# Nanobody replacements against 7,8-dihydroneopterin aldolase

A leucine on one helix of the bacterial enzyme 7,8-dihydroneopterin aldolase offers a hydrophobic foothold, and several side chains of the starting nanobody gather around it. Here that nanobody is altered one mutant at a time, each compared with the best design so far. All structures and effects on binding come from a prediction model, and none has been measured in the laboratory.

Target sequence: MDKILMKGMQFYGYHGVLQEEQILGQPFIIDIELYLPLSGAGINDSIDQTVHYGMVYEDVKAIVETRRFDLIEALAETIATEVLLNYPIVEEIKVQIQKPQAPVKGIFSYMGVEITRKR

Starting nanobody: QVQLQESGGGLVQPGGSLRLSCAASGRTDDAYYSSWFRQAPGKEREFVAVAFWGGGFTFYADSVQGRFTVSRDDAKNTVYLQMNSLKPEDTAVYYCAILGWESADKLSVYWGQGTQVTVSS

The predicted pose of the binder on its target:
Amino acid sequence: MDKILMKGMQFYGYHGVLQEEQILGQPFIIDIELYLPLSGAGINDSIDQTVHYGMVYEDVKAIVETRRFDLIEALAETIATEVLLNYPIVEEIKVQIQKPQAPVKGIFSYMGVEITRKR
Amino acid sequence: QVQLQESGGGLVQPGGSLRLSCAASGRTDDAYYSSWFRQAPGKEREFVAVAFWGGGFTFYADSVQGRFTVSRDDAKNTVYLQMNSLKPEDTAVYYCAILGWESADKLSVYWGQGTQVTVSS
């Protein structure tokens, strides 16, 4: 199935179970894939047959920056649920959340979750 | 145990520049990253910038992107915030904070006392 890619979106948020995460916050990197047929929009050059990813970006930004969750699983679930609700043409969404500065002692690129949700 | 001392605040005209310093004494190794926050009167403390010294990662709030730069001097154990093209809305007390491991299982947050930045004609 065709998809829209929204990769590497960076936001500052206060999600996490540790009090230190909730006080200082940290960067979160969000990847989203929106699954929908794109042939109609492509053939007809019609914005009505696709999704405005700029609007999705602002919706995701608001969720990440203004809400607080203990678990990034819950953050991912909320993003998936609200995007599917607000953009009916989207049949399936994949959400990946990365914590590049997760408070785990060691060397790593990031810790994170990835979920897939269908309508 | 970490102690933080901010300096470099002051009064500046719109469009001007300031450089804030955050000198750290007593530190744990490698687990530290440094961040800058600010708080205007009657407003909540807000994130400004972060530097992670181990990985080269930096991140800035939207409101300061392109105008502020965070850097480090490891020899002096000091983190800097270079603030250019200052605007009246940048007026606030600026705080540095460090997240560091005191032990394998203990993570601690350390705050400085703050330095006042005032941007006014």

Residues are numbered sequentially along each chain, without an antibody numbering scheme. The leucine is the target's Leu24, with Glu20 and Ile23 nearby. The site also includes strand residues Gln10, Phe11, Tyr12 and Pro27, and a loop running from Pro100 through Lys105.

## 1. V109I

V109I ranks higher and becomes the best design so far. In the binder's CDR3, valine rests against the target's Glu20 and Leu24. Isoleucine, one carbon larger, keeps both and reaches Ile23. The extra hydrophobic contact may help, though that need not be the whole explanation.

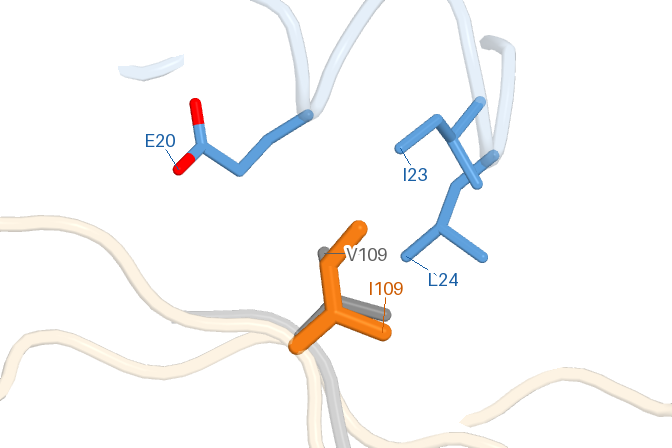
V109I beside the target's Glu20, Ile23 and Leu24, with the old side chain gray, the new one orange and target residues blue. Each close-up shows one of several predicted models, with close polar atoms joined by dashes; the text counts only contacts that most of the models share.

## 2. L99V

With L99V, the design is expected to be a weaker binder, so leucine stays. This CDR3 residue spans the target's Glu20 and Leu24, whereas the shorter valine meets only Leu24. Reach seems to matter here.

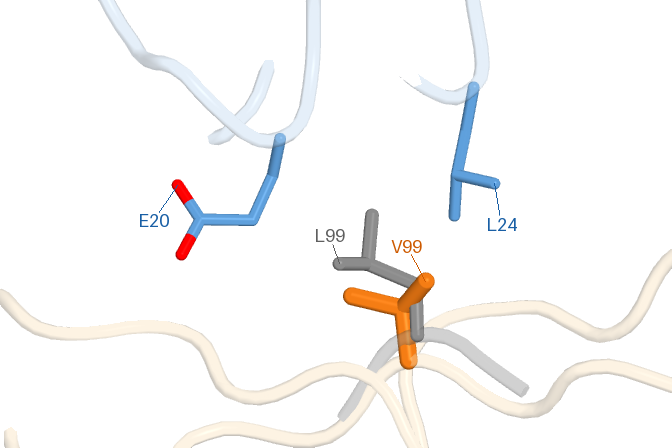
L99V with the target's Glu20 and Leu24.

## 3. Y32I+I109L

The pair Y32I+I109L ranks lower and is dropped. In CDR1, Tyr32 has no consistent partner, and isoleucine only grazes the target's Gln101. At binder position 109, leucine keeps the target's Ile23 and Leu24 but loses Glu20. Either replacement could be responsible.

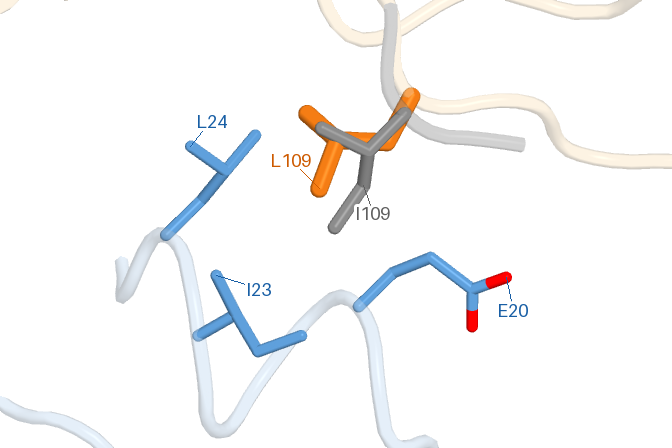
I109L with the target's Glu20, Ile23 and Leu24.

## 4. F52Y

F52Y leaves the ranking about where it was and is not kept. Both aromatic rings lie against the target's Gln101 from CDR2, and the added hydroxyl finds no hydrogen bond to the target.

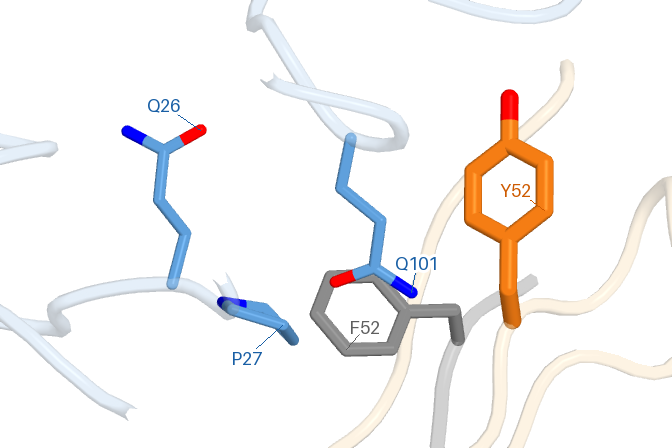
F52Y near the target's Gln26, Pro27 and Gln101.

## 5. F52S

Predicted binding hardly changes with F52S, and phenylalanine remains. Serine only brushes the target's Gln101, while the binder's Val50 gains contact with the target's Pro27. That may compensate, or the ring may contribute little in this setting.

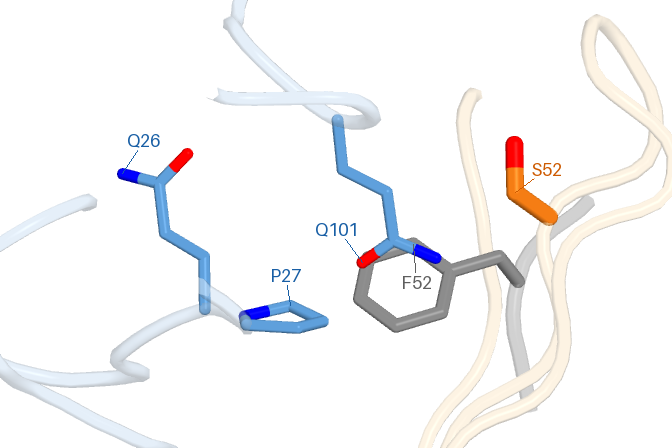
F52S near the target's Gln26, Pro27 and Gln101.

## 6. S108R+I109L

S108R+I109L is expected to be a weaker binder and is set aside. Neither serine nor arginine at CDR3 position 108 engages the target consistently. Leu109 retains only the target's Leu24, and the binder's Leu107 loses the target's Pro103. Both mutants containing I109L rank lower, which casts suspicion on it without isolating it.

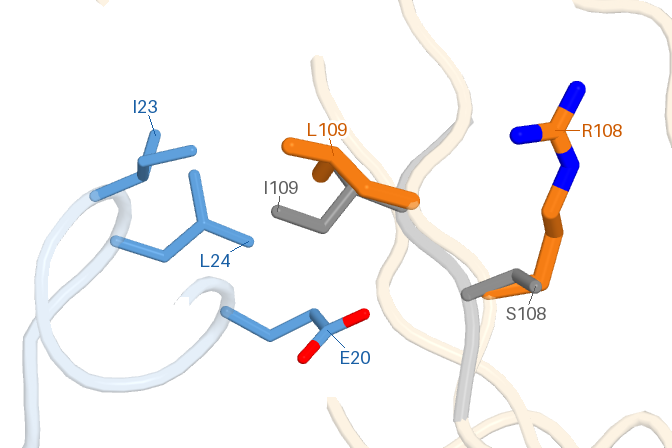
S108R+I109L with the target's Glu20, Ile23 and Leu24.

## 7. L107F

L107F ranks lower, so CDR3 keeps its leucine. Phenylalanine preserves the contacts with the target's Glu20 and Pro103 and adds Leu18. The contacts do not explain the decline, although a rigid ring may fit this space less comfortably.

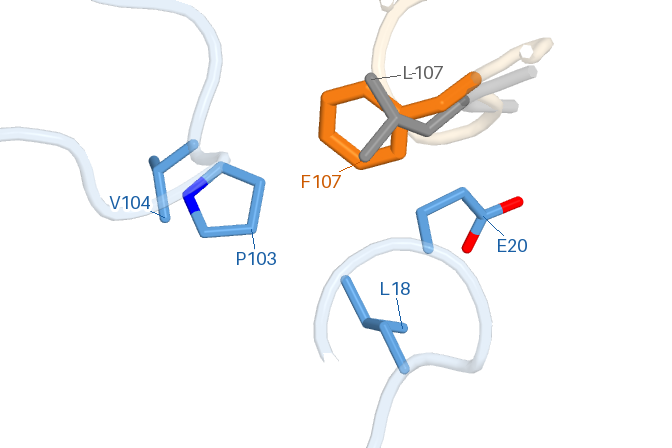
L107F among the target's Leu18, Glu20, Pro103 and Val104.

## 8. S35Y

S35Y is expected to be a stronger binder and is carried forward. Serine in CDR1 scarcely reaches the target's Leu24, while tyrosine lies against it and hydrogen bonds to Gln101. A ring with a polar tip plausibly suits this mixed surface, even though the binder's Leu107 loses contact with the target's Pro103.

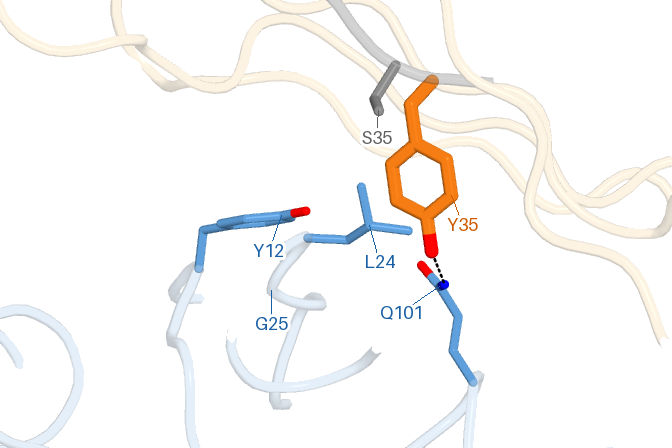
S35Y with the target's Tyr12, Leu24, Gly25 and Gln101.

## 9. F59S

The ranking falls with F59S, which is discarded. Phe59 in CDR2 covers the target's Gln10, Phe11, Tyr12 and Pro27, but serine keeps only Pro27. It is probably too small and polar to fit this strand surface.

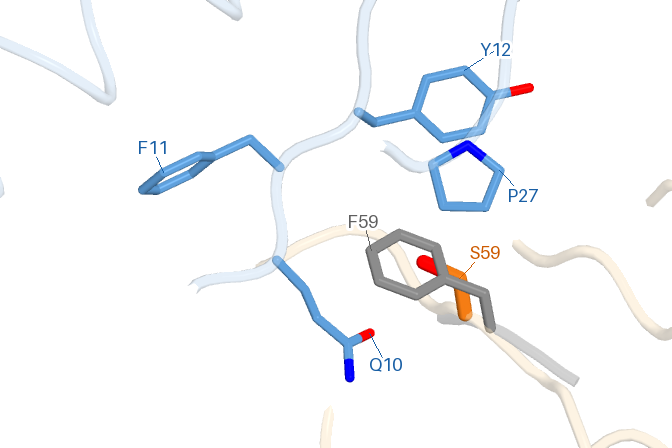
F59S with the target's Gln10, Phe11, Tyr12 and Pro27.

## 10. F59W

F59W also ranks lower, leaving phenylalanine in place. Tryptophan touches the same target residues, Gln10, Phe11, Tyr12 and Pro27, so lost partners cannot account for the result. Taken with serine, it suggests a preference for phenylalanine's size and shape.

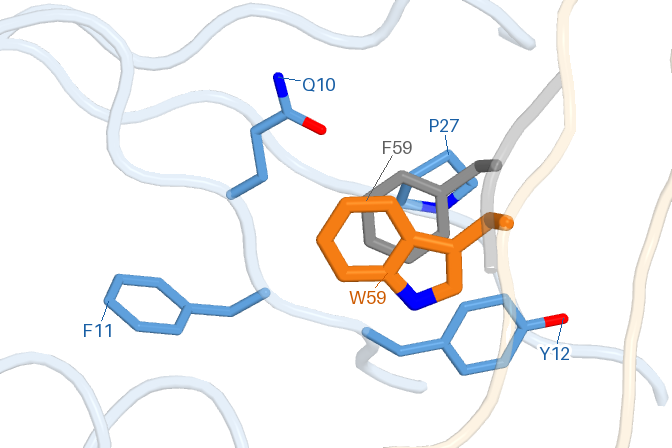
F59W with the target's Gln10, Phe11, Tyr12 and Pro27.

## 11. I109A

I109A ranks about level with the best design so far and is not adopted. Alanine loses the target's Ile23 and only skims Glu20 and Leu24. Since so much contact can go at little apparent cost, contact alone explains neither isoleucine's earlier gain nor the decline of the Leu109 mutants.

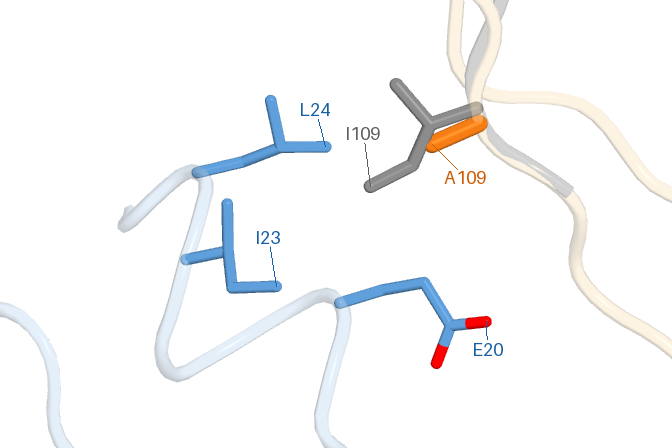
I109A with the target's Glu20, Ile23 and Leu24.

## 12. Y35G

Y35G makes little difference to the ranking, and tyrosine stays. Glycine gives up the contacts with the target's Leu24 and Gln101. Meanwhile, the binder's Tyr33 leaves Gln101, settles against Leu24 and hydrogen bonds to the target's Tyr12 and the backbone of Leu24. One tyrosine appears to stand in for the other.

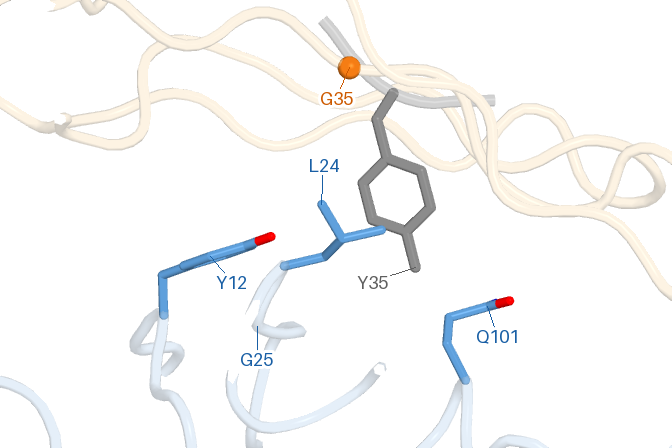
Y35G with the target's Tyr12, Leu24, Gly25 and Gln101.

## 13. Y33L

Y33L ranks higher and becomes the best design so far. Leucine touches the target's Gln101 just as tyrosine does, but its CDR1 neighbors change. The binder's Tyr32 now rests on Gln101 and hydrogen bonds to the target backbone at Gln101 and Ala102, while Tyr35 loses its hydrogen bond to Gln101. The smaller side chain may let CDR1 settle more favorably against the target loop.

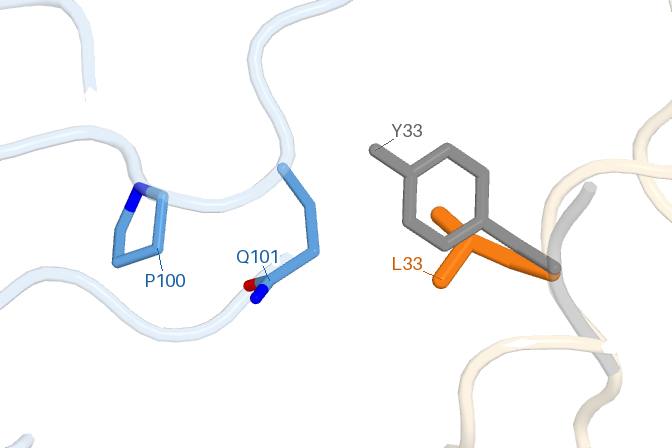
Y33L beside the target's Pro100 and Gln101.

## 14. F52Y+S103T

Together, F52Y+S103T yield what is expected to be a stronger binder, and both are kept. Tyr52 retains the ring contact with the target's Gln101 and this time adds a hydrogen bond to it. In CDR3, Thr103 gives up serine's faint contact with the target's Lys105. The new bond is a tempting explanation, but F52Y alone was neutral in an earlier background, and neither replacement is isolated in this one.

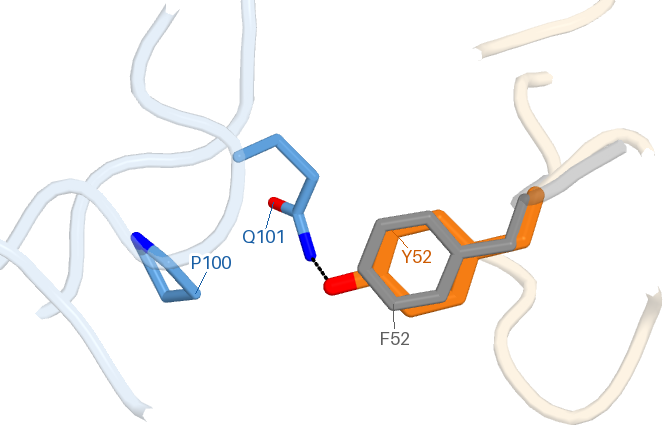
F52Y beside the target's Pro100 and Gln101.

## 15. F57E

F57E ranks much the same and is not retained. Phe57 in CDR2 touches the target's Pro27 and Gln101, whereas glutamate has no lasting partner. The binder's Val50 shifts from Pro27 to Gln101, and Tyr52 trades its hydrogen bond to Gln101 for one to the target's Pro100 backbone. These adjustments may offset the missing ring.

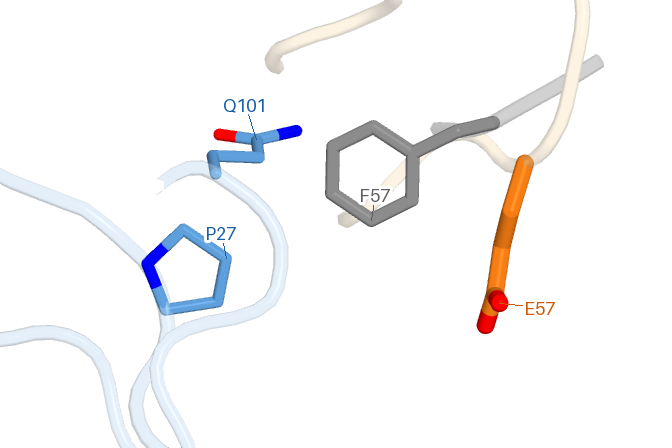
F57E with the target's Pro27 and Gln101.

## 16. Y35R

Y35R ranks far lower and is discarded. Like tyrosine, arginine touches the target's Leu24, and it adds hydrogen bonds to Tyr12, Gln101 and the backbone of Gly25. However, the binder's Tyr32 loses its hold on the target's Gln101 and Ala102. That disruption, perhaps with the cost of burying a positive charge, seems to outweigh the new bonds.

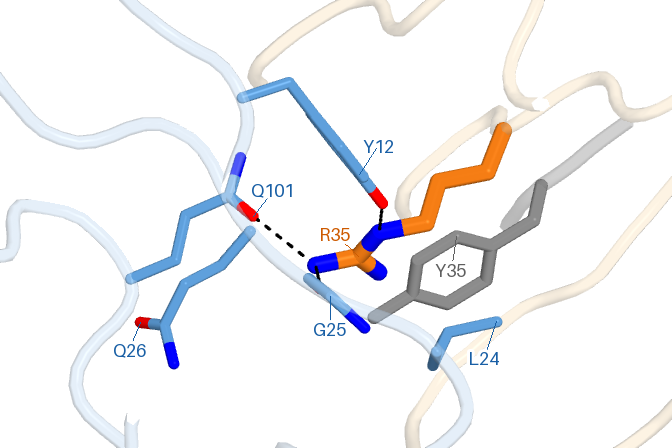
Y35R among the target's Tyr12, Leu24, Gly25, Gln26 and Gln101.

## The resulting design

The best design overall is mutant 14, carrying Y33L+S35Y+F52Y+S103T+V109I. It ranks far higher than the starting nanobody, and its interface is predicted with confidence.

Final sequence: QVQLQESGGGLVQPGGSLRLSCAASGRTDDAYLSYWFRQAPGKEREFVAVAYWGGGFTFYADSVQGRFTVSRDDAKNTVYLQMNSLKPEDTAVYYCAILGWETADKLSIYWGQGTQVTVSS

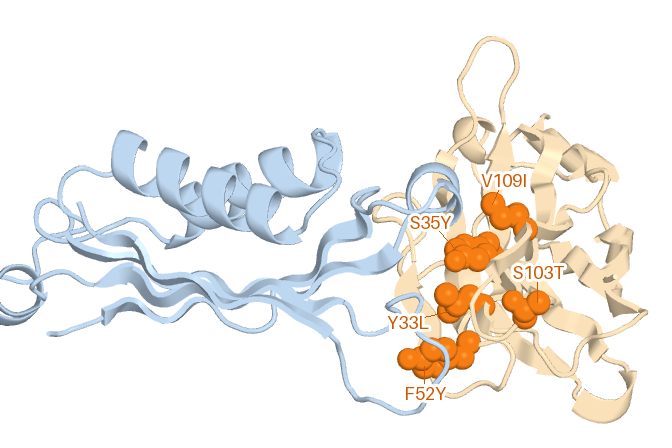
The final complex, with the target pale blue, the binder pale orange and side chains that differ from the start as orange spheres.

## What this target wants

The predictions favor hydrophobic cover around the target's Leu24, supplied by the binder's Tyr35, Phe37, Leu99, Ile109 and Trp111. Leucine is preferred to valine at binder position 99, and to phenylalanine at 107, which meets the target's Glu20 and Pro103. Position 109 favors isoleucine over valine but tolerates alanine.

On the strand surface around the target's Tyr12 and Pro27, the predictions favor phenylalanine at binder position 59 over both serine and tryptophan. The ring at position 57 appears dispensable.

At the target's Gln101 and Ala102, the favored arrangement has the binder's Tyr32 bonding to the backbone, with compact Leu33 beside it and Tyr52 bonding to Gln101. Other modelled contacts were never probed by replacement: the binder's Phe47 on the target's Tyr12, Trp101 along the target's Pro103 to Lys105, and salt bridges from Asp30 and Asp62 to the target's Lys105 and Lys61, respectively.

The predictions argue most strongly against arginine at binder position 35 and, less certainly, against leucine at 109. They favor side chains that fit while preserving their neighbors' interactions, since added contacts alone do not ensure a higher rank.